# Antibody Fv mutations at the PqqD interface

The target is PqqD from Polyangiaceae, a peptide chaperone in pyrroloquinoline quinone biosynthesis.

Target sequence: MIDGASVLRLGARVRLRHDPARGAFVLLAPERVLLLDSIAATILQSCDGQTSVDTMTNKLAETFAGERERIRADVMTLLQDLADKGLVVT

Starting Fv: VH: EVKLEESGAELVRPGASVTLSCAASGYTFTFFSMHWVKQPPVGGLEWIGTLLVNEGLTAYNQNFKGRATLTADKSSSTAYMELRSLTSEDSAVYYCTRARTSLFPIGSGSPLAYWGQGTSVTVSS VL: DIQMTQSPSSLSASLGGKVTITCQSSQDILGDVGWYQHKPGKGPRLLIHYASKLQPDIPSRFSGSGSGRDYSFSISNLEPEDTATYYCLQYNSFPLTFGAGTKLELK

Predicted structure:
Amino acid sequence: MIDGASVLRLGARVRLRHDPARGAFVLLAPERVLLLDSIAATILQSCDGQTSVDTMTNKLAETFAGERERIRADVMTLLQDLADKGLVVT
Amino acid sequence: EVKLEESGAELVRPGASVTLSCAASGYTFTFFSMHWVKQPPVGGLEWIGTLLVNEGLTAYNQNFKGRATLTADKSSSTAYMELRSLTSEDSAVYYCTRARTSLFPIGSGSPLAYWGQGTSVTVSS
Amino acid sequence: DIQMTQSPSSLSASLGGKVTITCQSSQDILGDVGWYQHKPGKGPRLLIHYASKLQPDIPSRFSGSGSGRDYSFSISNLEPEDTATYYCLQYNSFPLTFGAGTKLELK
């Protein structure tokens, strides 16, 4: 279970790339290619093995209006879904 | 608590348009996509489309493309679906439902986890 | 479009029993299947996602399994409130598509 102190990285065979033709980031995995919205891209760029969920939350709170704890819960929802699919790992 | 409150029942004439609303609370509205799903009186559930709220990008079921338009108002955290050129086949309950959904490659994302209570639309001559 | 073939269309079962519902997809969906409970007058309720992951606050008597194109959903220790229609949904590819549903009645 992911919490605020969790530090995540992309799965071993998962890569994040910018696609200039689409103007968006893509997440590349052996069985999946995902076009990311700006929020997912921001979160996944922070999945570097050194940045905690709390640190990601603080970065997003500077950019987006909203209560920090609500943003934290929403970030964890996204990350837990990706973790369930093996796209991010702790 | 995540809450999606849909607008009230609609009675409309064939050929008209209707706009349904879905007021969201309890989460960061722009972090998630909003989907719409049709439940006809007989039969199962049919996905209509999705809106990536922050980007304003959409994808539609081909059966509704050209007739359905998904929009949102970020300041009021409210999503909208306009459905045009109504026929009796459009009589149904319509749900809004929140997910995290990638547009490309098509459909990869989260399940439809949080749902409104539904809006009944009746199209009668 | 990915078709989801759900069976059976209806079930009648006894309290305390167990039922199993299946969905077969027309192509590999990589476990991107959710199972929903739907009662009249309410929006569908997500029970299981990613084939086997139980949603928070859903009792463990609900379970899911499967891979590839073949997925199963089971309810054990049936209770009166389990009377509902159950649906599978694939969310691997647009358009998102539901199974036709299974009506469950308890005696």

The site spans a strand (Arg32 to Leu35), the loops flanking it, and a helical surface bearing nonpolar Ile39, Phe64, Ile71 and Leu78 alongside charged Asp74, Asp81, Asp84 and Lys85. Antibody residues are labelled HC (heavy chain) or LC (light chain) and numbered sequentially along each chain; residues without a chain label belong to the target.

All structures and outcomes here are computational predictions, untested by experiment. Each candidate is built from and compared with the template, the top-ranked design at that point.

## 1. HC Phe104Ala + HC Ser110Leu

This pair is predicted to be harmless, with no gain, and the template stands. In CDR-H3, HC Ala104 keeps the backbone hydrogen bond and packing that phenylalanine had with Leu35, and also meets Leu36. Main-chain pairing needs no aromatic ring, which may explain the tolerance. HC position 110 makes no lasting contact in either form.

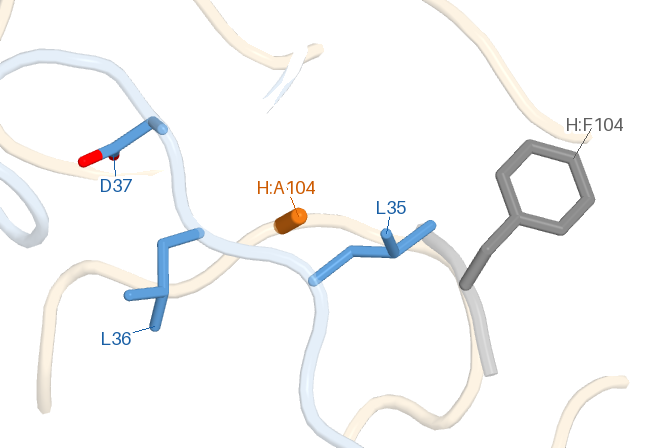
HC Phe104Ala near target Leu35, Leu36 and Asp37, with the old binder overlaid on the new pose (old side chain gray, new orange, target residues blue). These views use one predicted model apiece and draw its polar contacts as dashes; a bond that most other predictions lack is treated as absent in the text.

## 2. HC Gly26Asp + LC Leu30Asp

The candidate ranks worse and is dropped. Both aspartates form salt bridges, HC Asp26 with Arg70 and LC Asp30 with Arg32. However, LC Leu30 in CDR-L1 had rested against Glu31 and Arg32, with a backbone hydrogen bond to the latter. Losing that fit and placing a negative charge beside Glu31 may outweigh the new ion pairs.

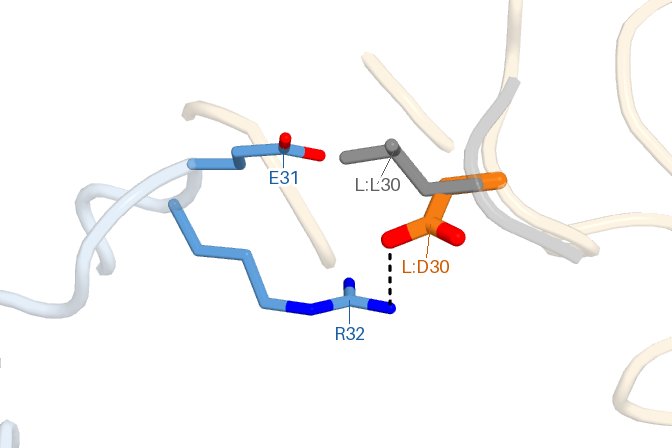
LC Leu30Asp beside target Glu31 and Arg32.

## 3. HC Arg100Thr + LC Asp32Asn

These mutations are predicted to diminish binding and are not kept. HC Thr100 hydrogen-bonds to Asp81, where arginine had no consistent contact. Neutral LC Asn32 gives up the salt bridge to Arg32, and LC Leu30 loses its hold on that residue too. Weaker anchoring of Arg32 is a plausible cause.

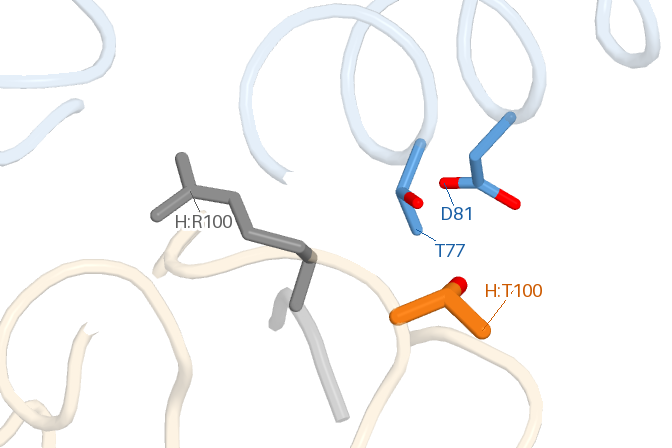
HC Arg100Thr with target Thr77 and Asp81, the old binder overlaid on the new pose.

## 4. HC Thr101Ser + HC Ser102Pro

By the model, this candidate is more likely to bind, and it becomes the template. Neither original CDR-H3 residue engaged the target persistently. HC Pro102 now lies against Leu78, while HC Ser101 grazes Thr77, Leu78 and Asp81. Proline offers nonpolar surface to the leucine and may stiffen the loop, though the two contributions are not separated.

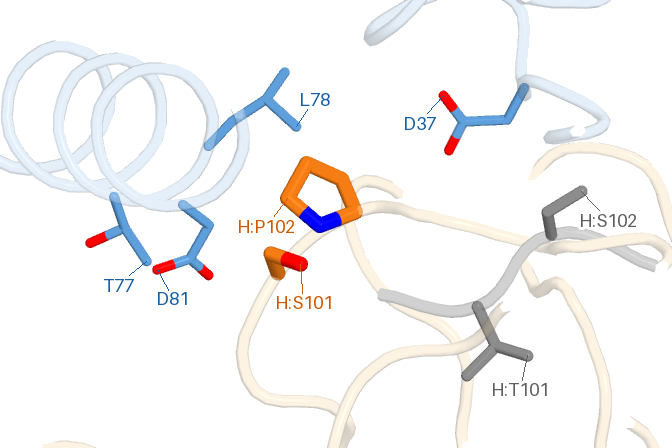
HC Thr101Ser and HC Ser102Pro with target Asp37, Thr77, Leu78 and Asp81, the old binder overlaid on the new pose.

## 5. HC Glu55Arg + HC Gly109Ser

The ranking is essentially unchanged, so the template stays. HC Glu55 in CDR-H2 hydrogen-bonded to the side chain and backbone of Ser38. Arginine loses these bonds and only brushes Asp37, despite its complementary charge. HC Ser109 gains a backbone hydrogen bond to Lys85, which glycine scarcely reached.

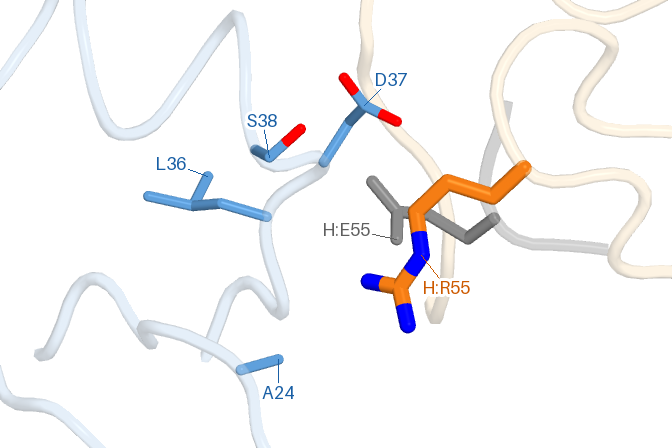
HC Glu55Arg near target Ala24, Leu36, Asp37 and Ser38.

## 6. HC Gly109Ser

Alone, this mutation is predicted to be helpful, and it is carried forward. The contacts do not explain why: HC Ser109 has no stable partner here, and although HC Pro102 reaches Asp74, HC Phe104 parts from Leu35. Serine may restrain CDR-H3 more than glycine does. The result also suggests that HC Glu55Arg cancelled this benefit in candidate 5.

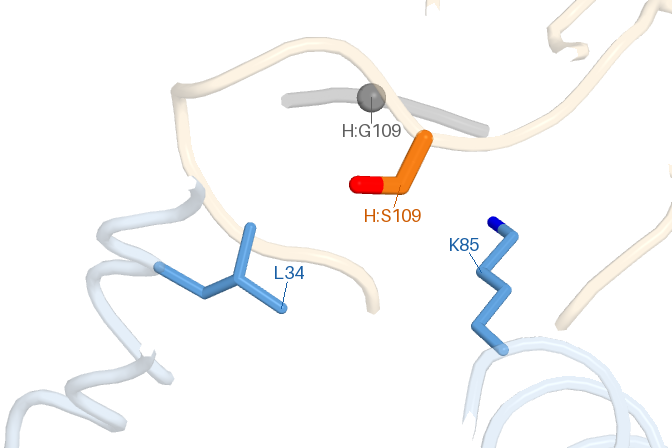
HC Gly109Ser with target Leu34 and Lys85.

## 7. HC Leu103Met

The model finds little difference, and leucine is retained. HC Leu103 sat against Ile39 and Ala40, whereas methionine makes only glancing contact with Asp37. Elsewhere, LC Lys53 meets Asp84. This particular leucine contact appears dispensable.

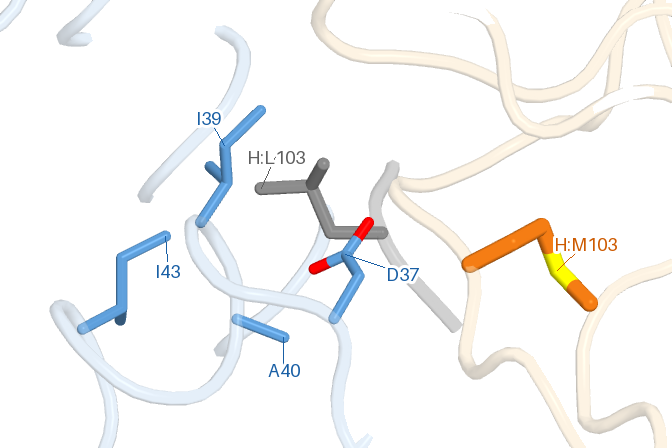
HC Leu103Met with target Asp37, Ile39, Ala40 and Ile43.

## 8. HC Phe31Leu + LC Tyr50Leu

This pair is predicted to be very harmful and is discarded. HC Phe31 in CDR-H1 spanned Ile39, Phe64, Ile71 and Asp74; the smaller leucine no longer reaches Phe64 or Ile71. LC Leu50 keeps the tyrosine's contacts with Asp84 and Lys85, but LC Asp32 loses a salt bridge to Lys85. Poorer filling of the hydrophobic patch is a likely cause, although either mutation could contribute.

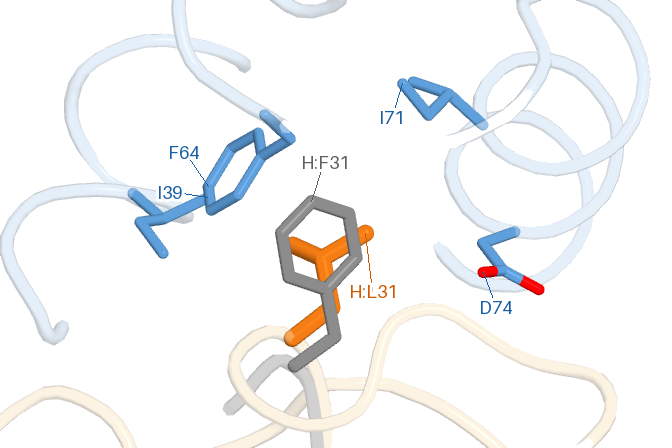
HC Phe31Leu among target Ile39, Phe64, Ile71 and Asp74.

## 9. HC Thr30Ile + HC Ala99Ser

The candidate ranks better and replaces the template. HC Ile30 settles against Phe64, where threonine had no regular contact, plausibly extending the nonpolar cover of neighbouring HC Phe31. HC position 99 has no lasting target partner before or after, though an indirect effect remains possible.

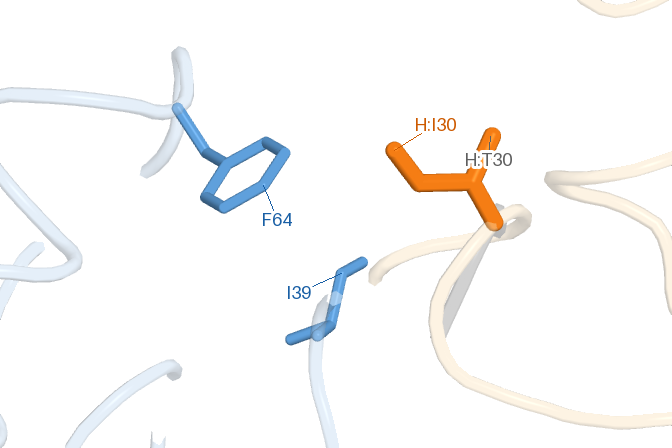
HC Thr30Ile beside target Ile39 and Phe64.

## 10. HC Gly107Arg + LC Leu30Asn

Predicted binding falls sharply, and neither mutation is kept. LC Asn30 preserves the backbone hydrogen bond to Arg32 but not leucine's packing against Glu31 and Arg32. HC Arg107 merely skims Val33 and Leu34, while HC Ile106 loses its main-chain bond to Leu35 and HC Pro105 leaves Leu36. Both changes may loosen the grip along the strand.

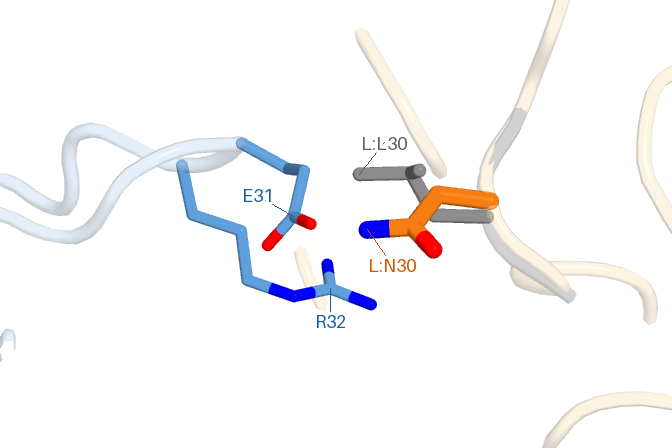
LC Leu30Asn beside target Glu31 and Arg32.

## 11. HC Thr28Leu + HC Pro105Asn

These mutations are predicted to be neutral, leaving the template in place. HC Leu28 gains contact with Ile71. HC Asn105 exchanges proline's packing on Leu35 and Leu36 for contact with Leu34 and a hydrogen bond to the Leu35 backbone, while HC Ile106 loses its own bond there. Gains and losses seem to balance.

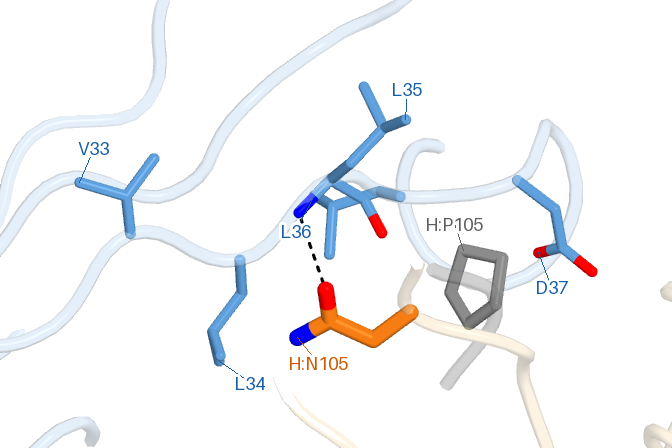
HC Pro105Asn along target Val33 to Asp37.

## 12. HC Glu55Lys + HC Ser101Asp

This candidate is far less likely to bind, by the model, and is set aside. Like arginine before it, HC Lys55 forfeits the Ser38 hydrogen bonds without pairing with Asp37. HC Ser101 had hydrogen-bonded to Asp81; aspartate instead puts a like charge beside it. Salt bridges from HC Arg100 to Asp81 and LC Lys53 to Asp84 also vanish, consistent with repulsion at this acidic helix face.

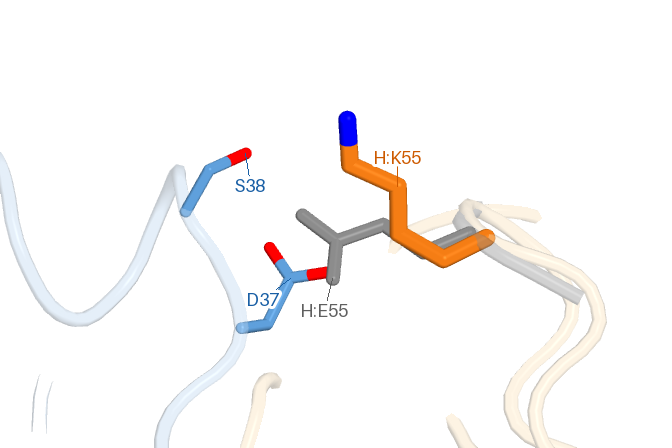
HC Glu55Lys near target Asp37 and Ser38.

## 13. HC Gly26Gln + HC Ser101Tyr

The pair ranks worse than the template, which is retained. HC Gln26 hydrogen-bonds to Arg70. HC Tyr101 trades serine's bond to Asp81 for packing against Leu78 and Asp81 and a hydrogen bond to Lys85. Meanwhile HC Phe31 leaves Asp74, and HC Pro102 leaves Asp74 and Thr77, suggesting that the bulky ring displaces its neighbours.

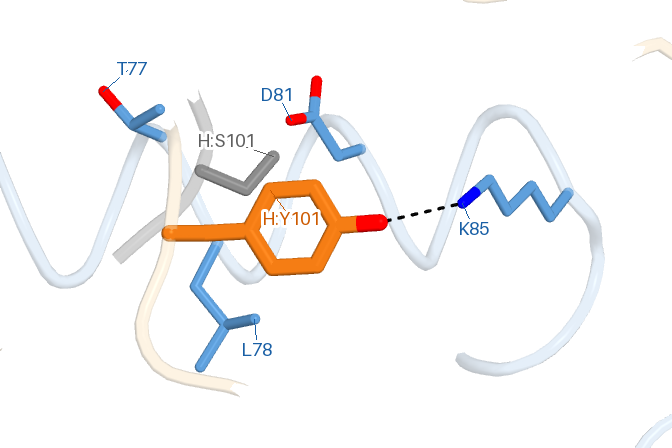
HC Ser101Tyr with target Thr77, Leu78, Asp81 and Lys85.

## 14. HC Phe32Ala + HC Leu52Val + HC Asn54Gln

Together these are predicted to boost binding, and all enter the template. In CDR-H2, the longer HC Gln54 hydrogen-bonds to Ser38 and lies against Ile39, both only lightly contacted by asparagine in the previous template. HC Val52 maintains contact with Asp37. HC Ala32 gives up phenylalanine's contact with Asp74, and HC Arg98 forms a salt bridge there, perhaps using the vacated space. HC Ser101 loses its bond to Asp81. No single mutation can be credited.

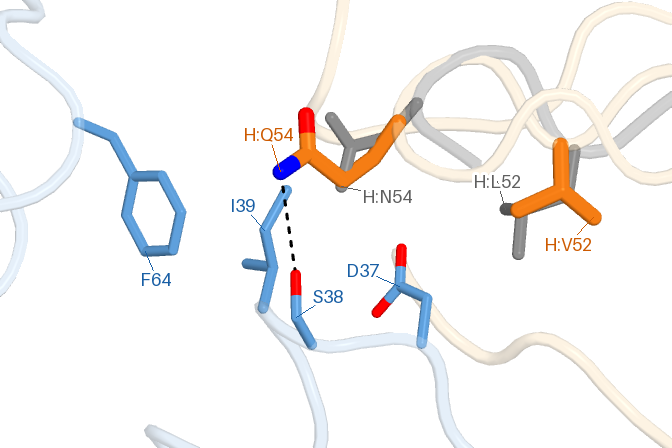
HC Asn54Gln and HC Leu52Val with target Asp37, Ser38, Ile39 and Phe64.

## 15. HC Ser101Tyr

On its own, this mutation is predicted to be harmful, so serine stays. Tyrosine keeps serine's contact with Leu78 and adds Asp81, but HC Arg100 loses its packing on Asp81. The HC Arg98–Asp74 salt bridge and HC Gln54–Ser38 hydrogen bond also disappear. As in candidate 13, a large residue here seems to disturb the wider fit.

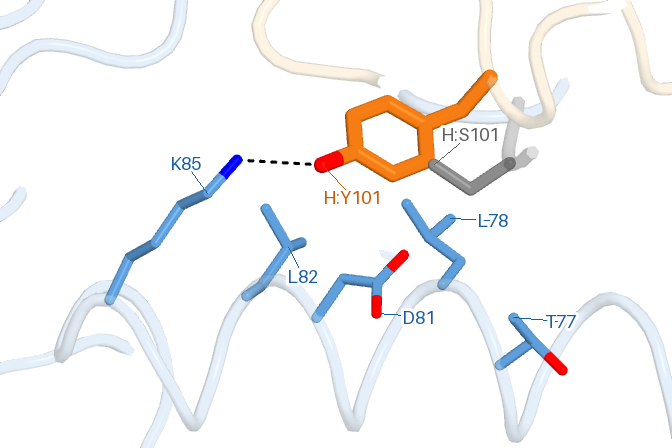
HC Ser101Tyr with target Thr77, Leu78, Asp81, Leu82 and Lys85.

## Final design and the target's preferences

Candidate 14 is the best overall, ranking far above the start with a confidently predicted interface. It carries HC Thr30Ile + Phe32Ala + Leu52Val + Asn54Gln + Ala99Ser + Thr101Ser + Ser102Pro + Gly109Ser, with the LC unchanged.

Final Fv: VH: EVKLEESGAELVRPGASVTLSCAASGYTFIFASMHWVKQPPVGGLEWIGTLVVQEGLTAYNQNFKGRATLTADKSSSTAYMELRSLTSEDSAVYYCTRSRSPLFPIGSSSPLAYWGQGTSVTVSS VL: DIQMTQSPSSLSASLGGKVTITCQSSQDILGDVGWYQHKPGKGPRLLIHYASKLQPDIPSRFSGSGSGRDYSFSISNLEPEDTATYYCLQYNSFPLTFGAGTKLELK

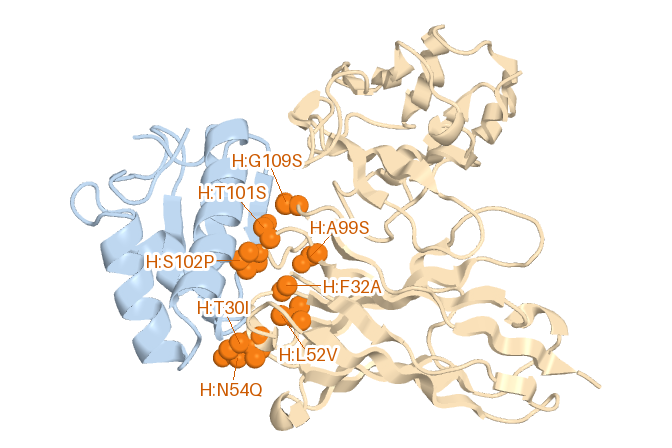
The final complex, with the target pale blue, the binder pale orange and side chains that differ from the start as orange spheres.

Most mutations were tested in groups, so individual roles are largely inferred. The predictions favor nonpolar cover of Ile39, Phe64 and Ile71, supplied by isoleucine at HC 30 and an aromatic ring at HC 31. Ser38 suits hydrogen-bonding partners, HC Gln54 and HC Glu55, even with the glutamate close to Asp37.

Along the acidic helix, the favored arrangement pairs HC Arg98 with Asp74 and HC Arg100 with Asp81, while a small HC Ser101, HC Pro102 and HC Leu103 meet Leu78. Serine is preferred over glycine at HC 109, whose backbone bonds to Lys85 in the final model. On the light chain, LC Leu30 covers Glu31 and Arg32, acidic LC Asp32 bridges Arg32 and Lys85, and LC Tyr50 rests against Asp84 and Lys85.

The predictions argue against bulk or negative charge at HC 101, basic residues at HC 55, polar replacements for LC Leu30, neutralizing LC Asp32 and shrinking HC Phe31. A new salt bridge or hydrogen bond is not expected to help if it costs the fit already in place.